The surface covered by the binder belongs to a DUF4143 domain-containing protein from Bacteria, possibly one domain of a longer chain. It is mostly greasy: the edge and face of a small sheet, joined by part of a helix and two loops, with a few polar groups at its margin. Every structure and outcome below reports how a prediction model saw the interface; nothing was measured at the bench.

Target sequence: MIISLNNGKWGAIEVKTGSRQIEEAAANLLKLKNKINKDKMGPPSFLMVITGGKYAYSRPDGVCVVPLSCLKP

Starting minibinder, 75 residues: NDHFYLSDFQRDPEAFFEDAAAYIASKIPPSRRKRARREFRRRFDRVMRSGPEPTEAMFLRVMLIPAAVIAQYMN

On the target, strand residues Met1 to Asn6 formed the exposed edge. Ile13, Val15, Phe46, Met48 and Ile50 lay on the sheet, Leu68 and Leu71 on the helix, and Thr17, Lys72 and Pro73 in loops. The binder set its first strand (residues 3 to 5) along that edge, with backbone hydrogen bonds from its Asp2, Phe4 and Leu6 to target Ile2 and Ser4. Its fourth helix, from Phe59 to Met74, covered the sheet, and Arg43 on helix 3 reached Leu71 and Pro73.

## Candidate 1: positions 5 and 6

The changes were tyrosine 5 to aspartate, on the binder's first strand, and leucine 6 to phenylalanine, at the start of helix 1. One would expect this variant, compared with the parent (here the starting design), to bind the target more tightly, and it became the new parent. Asp5 still touched target Ser4. Phe6 kept its backbone hydrogen bond to Ser4 and its contact with Asn6 but lost Leu5. Elsewhere, binder Glu56 gained contact with Leu5 and hydrogen bonds to the backbone and side chain of Asn6. Those new polar bonds may explain the gain, though the two changes were not separated.

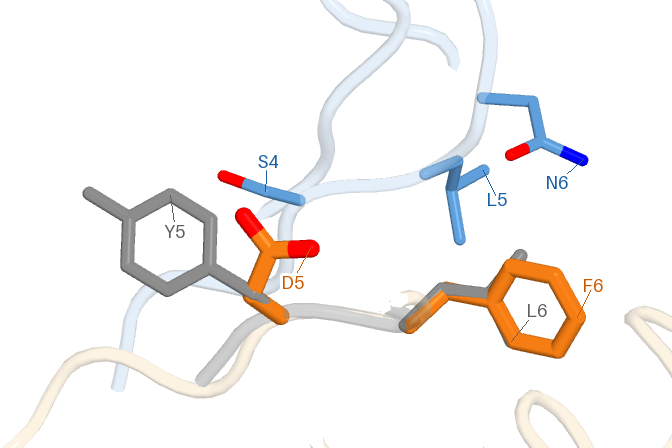
Close-up of leucine 6 to phenylalanine and tyrosine 5 to aspartate, with the old side chains gray, the new ones orange, and target residues Ser4, Leu5 and Asn6 blue. Dashes in these pictures mark polar contacts in a single prediction; some don't hold up in repeat predictions, and the text doesn't count them.

## Candidate 2: positions 56, 59 and 60

Three changes fell on helix 4: glutamate 56 to glutamine, phenylalanine 59 to leucine and leucine 60 to valine. With the parent as the baseline, they were predicted to lower affinity for the target by a wide margin, so the parent stayed. Glu56 had bonded to Asn6, whereas Gln56 made only glancing contact there. Leu59 lost most of Phe59's hold on Ile3 and Leu5, and Val60 lost Leu60's contacts with Leu5 and Phe46. Smaller side chains at 59 and 60 probably left this greasy patch less well filled, but the share of each change is unknown.

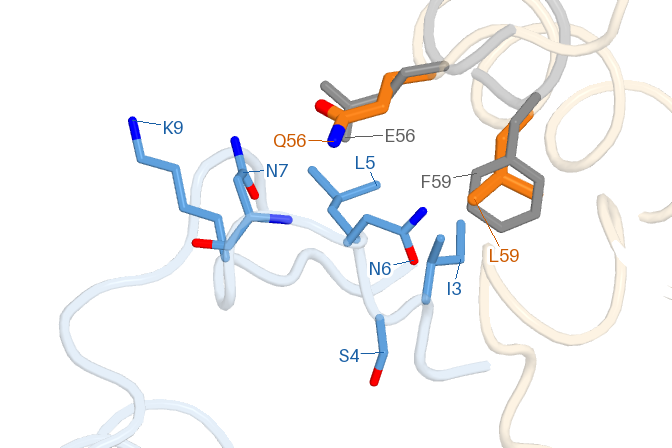
Close-up of glutamate 56 to glutamine and phenylalanine 59 to leucine, near target residues Ile3, Leu5 and Asn6.

## Candidate 3: positions 5 and 6 again

Here aspartate 5 went back to tyrosine and phenylalanine 6 became alanine. With these changes, the overall complex seemed more loosely bound in the model's view, and the parent was kept. Tyr5 touched Ser4 just as Asp5 had. Ala6 kept the backbone hydrogen bond to Ser4 but lost Asn6. New hydrogen bonds to Asn6, from the backbone of binder Ser7 and the side chain of Gln10, did not make up the difference. Alanine was probably too small to cover the target here.

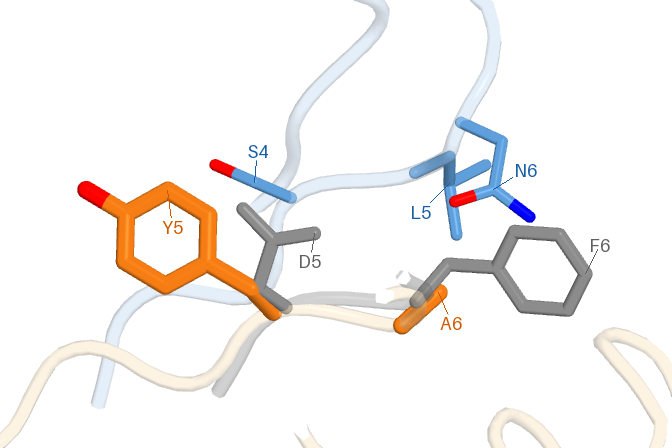
Close-up of phenylalanine 6 to alanine and aspartate 5 to tyrosine, near target residues Ser4, Leu5 and Asn6.

## Candidate 4: positions 3 and 43

Histidine 3, on the first strand, was changed to isoleucine, and arginine 43, on helix 3, to glutamate. One would expect this variant, compared with the parent, to bind the target much more weakly; the parent was retained. Ile3 still covered target Ile2 but lost the histidine's hydrogen bond to Ser4, though Asp5 gained one. Arg43 had bonded to the backbone of Leu71 and lain against Pro73, and Glu43 held neither. Losing that whole anchor is a likely cause, but histidine 3 changed too.

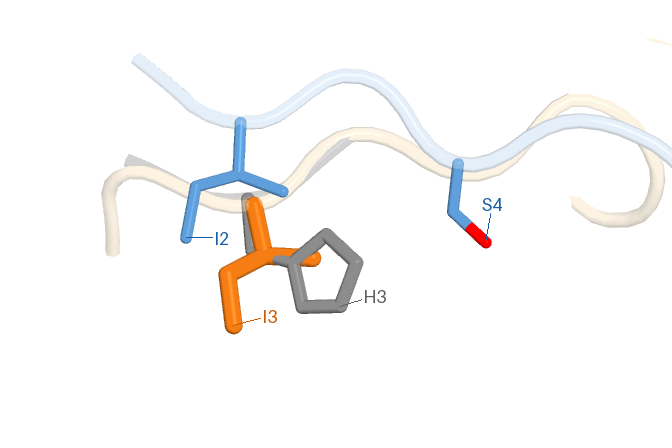
Close-up of histidine 3 to isoleucine, near target residues Ile2 and Ser4.

## Candidate 5: positions 6 and 72

The changes were phenylalanine 6 to valine and glutamine 72 to glutamate, the latter near the end of helix 4. With the parent as the baseline, they were predicted to raise affinity for the target, and the variant became the parent. Val6 kept the backbone hydrogen bond to Ser4 and touched both Leu5 and Asn6. Glu72 settled against Leu68 and Lys72 of the target, where Gln72 had made little contact. Arg43's bond to Leu71 and Glu56's contact with Leu5 were lost. Attraction between Glu72 and the positively charged Lys72 may have helped.

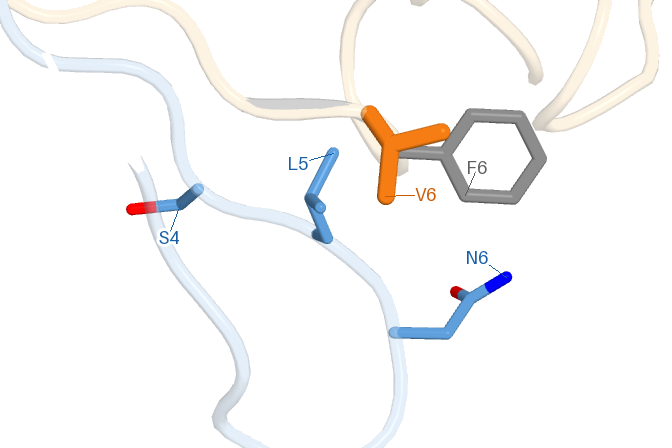
Close-up of phenylalanine 6 to valine, near target residues Ser4, Leu5 and Asn6.

## Candidate 6: positions 6, 23 and 70

Valine 6 was changed to histidine, tyrosine 23 on helix 2 to arginine, and isoleucine 70 on helix 4 to leucine. With these changes, the overall complex seemed far more loosely bound by prediction, and the parent stood. In the parent, Val6 met Leu5 and Asn6, Tyr23 covered Met1, and Ile70 covered Val15. The model could not place the variant reliably, so its new contacts cannot be read. A charged arginine beside greasy Met1 is one plausible problem among three changes.

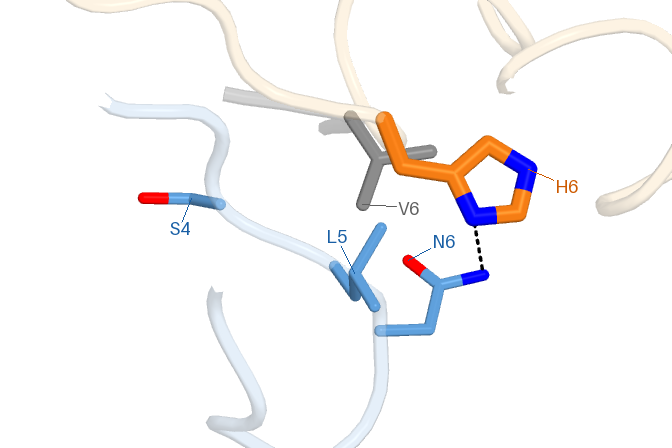
Close-up of valine 6 to histidine, near target residues Ser4, Leu5 and Asn6.

## Candidate 7: positions 63, 71 and 74

All three changes were on helix 4: methionine 63 to phenylalanine, alanine 71 to glycine and methionine 74 to tyrosine. One would expect this variant, compared with the parent, to bind the target much more weakly, so the parent remained. Phe63 kept Ile3, gave up Met1 and gained Ile13 and Phe46. Gly71 nearly lost Leu68, while Tyr74 still met Thr17. The binder also shifted, costing Leu64 its contacts with Met48 and Leu71, and Asn75 its hydrogen bond to Thr17. The rigid, bulky phenylalanine may have forced that shift.

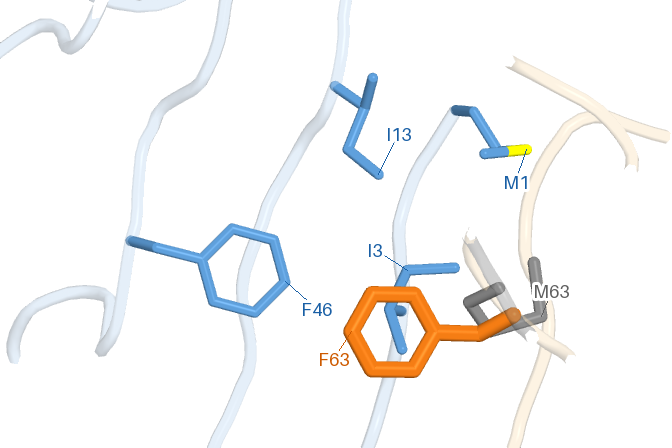
Close-up of methionine 63 to phenylalanine, near target residues Met1, Ile3, Ile13 and Phe46.

## Candidate 8: positions 4 and 60

Phenylalanine 4, on the first strand, was changed to methionine, and leucine 60 to lysine. With the parent as the baseline, the pair was predicted to lower affinity for the target, and the parent was kept. Met4 held its backbone hydrogen bonds to Ile2 and Ser4, still covered Met1 and added Ile3. Lys60 lost Leu60's contact with Leu5. Met63 exchanged Met1 for Phe46, and Asn75 gained contact with Thr17. The likelier fault is the charged lysine, which suits a greasy patch poorly.

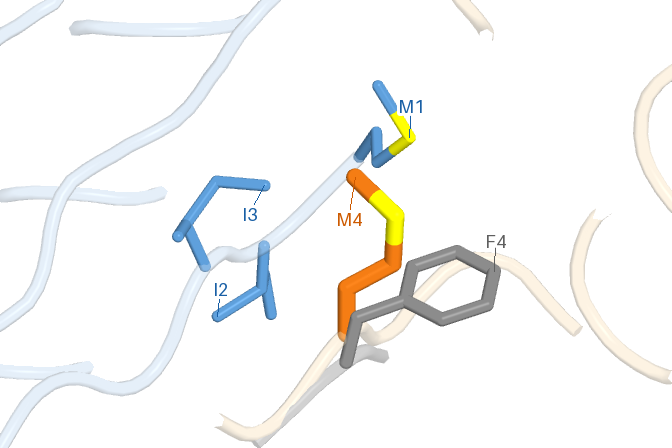
Close-up of phenylalanine 4 to methionine, near target residues Met1, Ile2 and Ile3.

## Candidate 9: positions 23, 43 and 56

Tyrosine 23 was changed to histidine, arginine 43 to lysine and glutamate 56 to lysine. With these changes, the overall complex was predicted to be far more loosely bound, and the parent was unchanged. Before, Tyr23 covered Met1, Arg43 lay against Pro73, and Glu56 bonded to the backbone and side chain of Asn6. The variant's placement was too uncertain to show what replaced them. Reversing the charge at 56 probably disrupted the bonding to Asn6, though the other changes may have contributed.

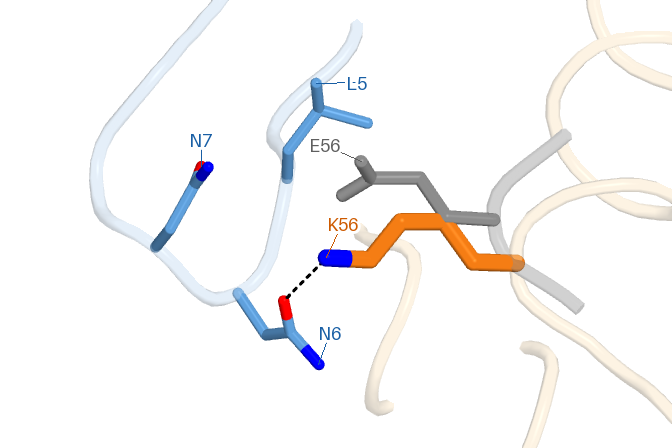
Close-up of glutamate 56 to lysine, near target residues Leu5, Asn6 and Asn7.

## Candidate 10: positions 4 and 63

The changes were phenylalanine 4 to tyrosine and methionine 63 to aspartate. One would expect this variant, compared with the parent, to bind the target much more weakly, and the parent held its place. Phe4 had covered Met1 beside its backbone hydrogen bonds, and Met63 had covered Met1 and Ile3. Again the model gave no dependable placement. A negative charge at 63, facing greasy side chains, is the likelier cause.

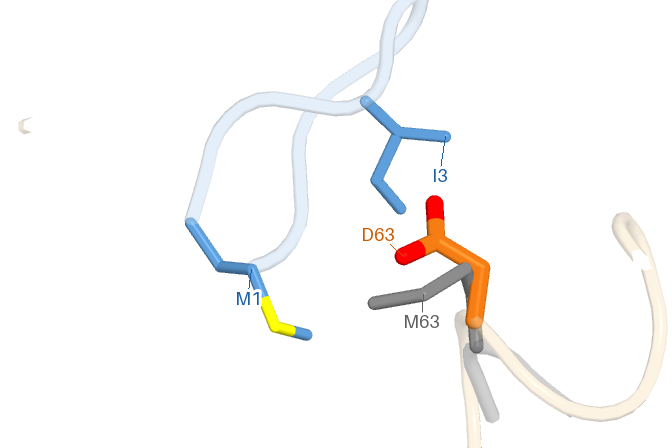
Close-up of methionine 63 to aspartate, with the variant laid onto the earlier design's pose, near target residues Met1 and Ile3.

## Candidate 11: positions 5 and 74

Aspartate 5 was changed to tyrosine and methionine 74, near the end of helix 4, to isoleucine. With the parent as the baseline, the pair was predicted to lower affinity for the target greatly, and the parent stayed. Tyr5 met Ser4 as Asp5 had, so the contacts show no cost there. Ile74 all but lost Thr17, perhaps because it is shorter than methionine.

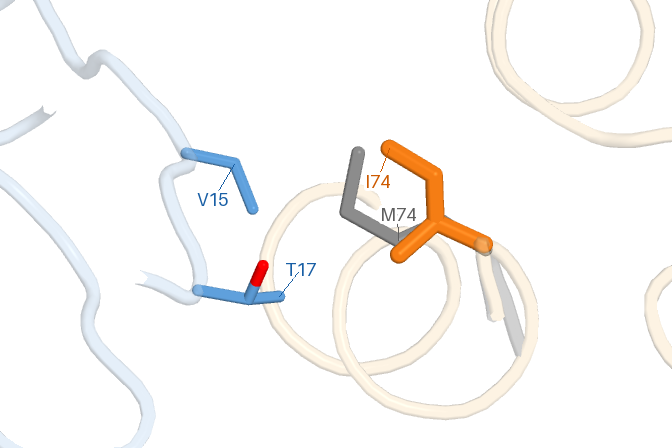
Close-up of methionine 74 to isoleucine, near target residues Val15 and Thr17.

## Candidate 12: positions 19, 62 and 66

Aspartate 19 on helix 2 was changed to glutamine, and on helix 4 valine 62 became isoleucine and proline 66 became alanine. With these changes, the overall complex seemed more tightly bound in the model's view, and the variant became the parent. None of the three new residues held a lasting contact with the target. Arg43 regained its hydrogen bond to the backbone of Leu71 and Glu56 its contact with Leu5, while Leu64 lost Leu71 and Glu72 lost Leu68. These mixed shifts do not settle the cause; alanine suits a helix better than proline, so a steadier binder is possible.

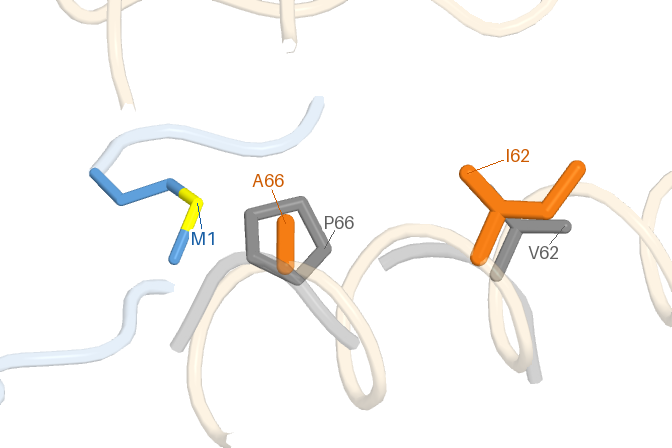
Close-up of proline 66 to alanine and valine 62 to isoleucine, near target residue Met1.

## Candidate 13: positions 43, 64 and 67

Arginine 43 was changed to lysine, leucine 64 to isoleucine and alanine 67 to methionine. One would expect this variant, compared with the parent, to bind the target much more weakly; the parent was retained. Lys43 lost both Leu71 and Pro73. Ile64 exchanged Met48 for Leu71. Met67 pressed against Met1, Ile13, Val15 and Ile50, which Ala67 had only brushed, while Ala68, Ile70 and Asn75 lost their contacts. The larger side chain at 67 may have crowded its neighbors.

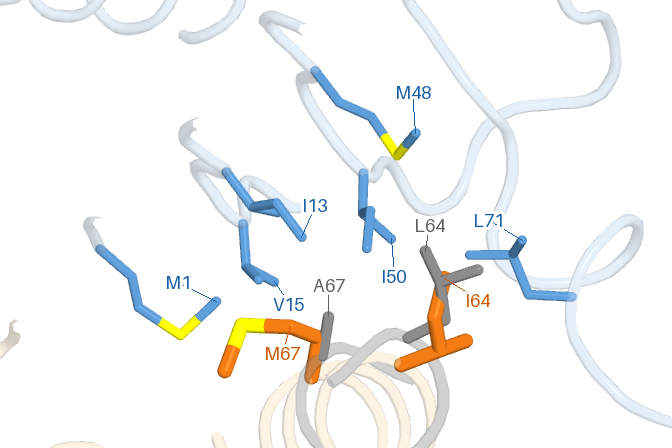
Close-up of alanine 67 to methionine and leucine 64 to isoleucine, near target residues Met1, Val15, Met48, Ile50 and Leu71.

## Candidate 14: positions 67 and 72

Alanine 67 was changed to leucine and glutamate 72 to glutamine. With the parent as the baseline, the pair was predicted to lower affinity for the target greatly, and the parent was kept. Leu67 gained the same four neighbors as Met67 had, and Gln72 lost the slight contact of Glu72 with Leu68 and Lys72. Arg43 lost its bond to Leu71, Glu56 lost Leu5, and Leu60 lost Phe46. Crowding at 67 would again fit, though the lost charge at 72 may matter as well.

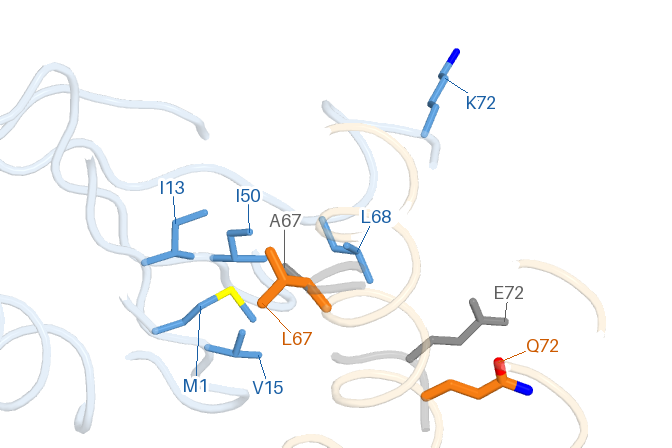
Close-up of alanine 67 to leucine and glutamate 72 to glutamine, near target residues Met1, Val15, Ile50, Leu68 and Lys72.

## Candidate 15: positions 2 and 6

Aspartate 2, in the leading loop, was changed to isoleucine, and valine 6 to threonine. With these changes, the overall complex seemed more loosely bound by prediction, and the parent stayed. Ile2 kept its backbone hydrogen bond to target Ile2 and added Met1. Thr6 kept every contact of Val6 and added a side-chain hydrogen bond to the backbone of Ser4. The contacts only grew, so they do not explain the result.

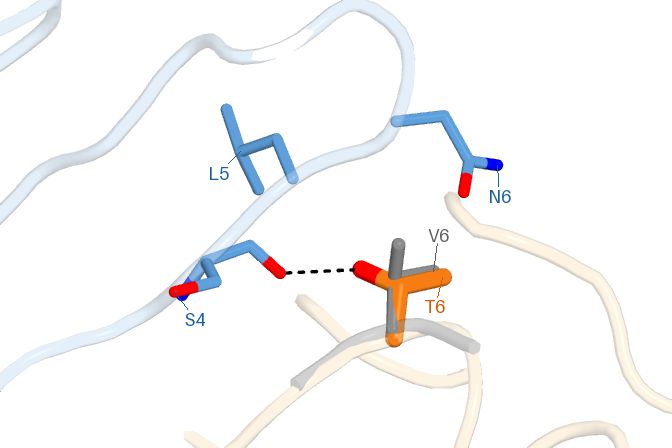
Close-up of valine 6 to threonine, near target residues Ser4, Leu5 and Asn6.

## Candidate 16: positions 3 and 70

Histidine 3 was changed to tryptophan and isoleucine 70 to threonine. One would expect this variant, compared with the parent, to bind the target more weakly, and the parent remained. Trp3 kept Ile2, reached Ile36 and Met41, and made a hydrogen bond to Ser4. Thr70 still touched Val15, which Met74 now met too. Here also, the added contacts leave the loss unexplained.

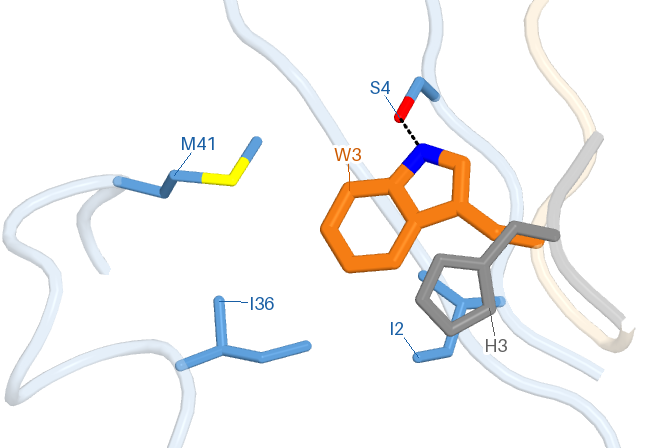
Close-up of histidine 3 to tryptophan, near target residues Ile2, Ser4, Ile36 and Met41.

## Candidate 17: positions 2 and 43

Aspartate 2 and arginine 43 were both changed to tryptophan. With the parent as the baseline, the pair was predicted to lower affinity for the target greatly, so the parent stood. Trp2 kept the backbone hydrogen bond to Ile2. Trp43 still lay against Pro73 but lost the bond to the backbone of Leu71. Binder Glu39 gained a salt bridge with Lys72, Ala68 also met Lys72, and Asn1 met Ile2. The missing arginine bond may have outweighed these gains.

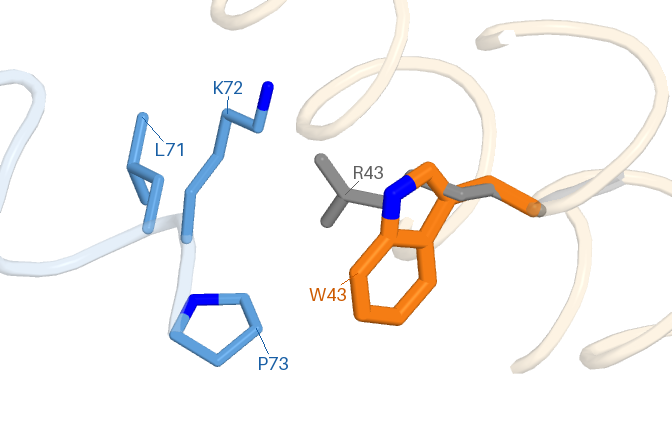
Close-up of arginine 43 to tryptophan, near target residues Leu71, Lys72 and Pro73.

## The final design

The best design overall was the parent set by candidate 12. It carried Asp5, Val6, Gln19, Ile62, Ala66 and Glu72, and was predicted to bind far more tightly than the starting design.

Final sequence: NDHFDVSDFQRDPEAFFEQAAAYIASKIPPSRRKRARREFRRRFDRVMRSGPEPTEAMFLRIMLIAAAVIAEYMN

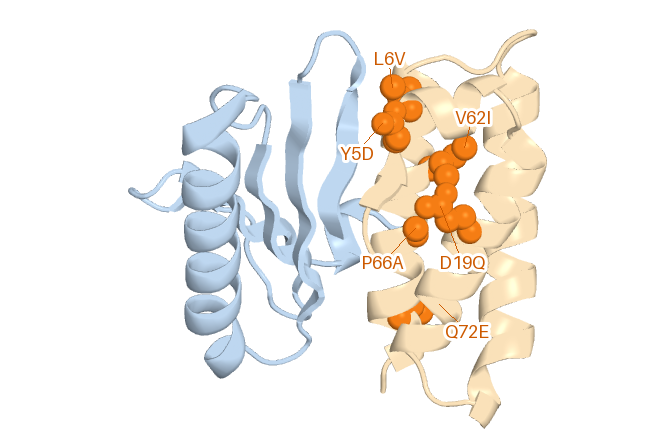
The whole final complex, with the target pale blue, the binder pale orange, and the side chains that differ from the start shown as orange spheres.

## What this target wants from a binder

The predictions favored a strand laid along target residues Ile2 to Ser4, held by backbone hydrogen bonds from positions 2, 4 and 6. Phenylalanine served best at 4 among the residues tried. At 6, valine did well; alanine, histidine and threonine all came in losing combinations. Aspartate at 5 was favored over tyrosine, though never tested alone and not explained by contacts.

Glutamate at 56 suited polar Asn6, and variants with glutamine or lysine there fared far worse. Positions 59, 60 and 63 faced greasy residues and called for phenylalanine, leucine and methionine; charge at 60 or 63 is best avoided. Arginine at 43 could meet both Leu71 and Pro73, and every variant replacing it lost heavily, always alongside other changes.

Alanine at 67 appeared to need its small size, since both larger replacements came with large losses. Methionine at 74 was favored beside Thr17, and glutamate at 72 is a reasonable choice near Lys72, with less certainty. More contact was not a reliable guide: several variants gained neighbors and were still predicted to bind more weakly.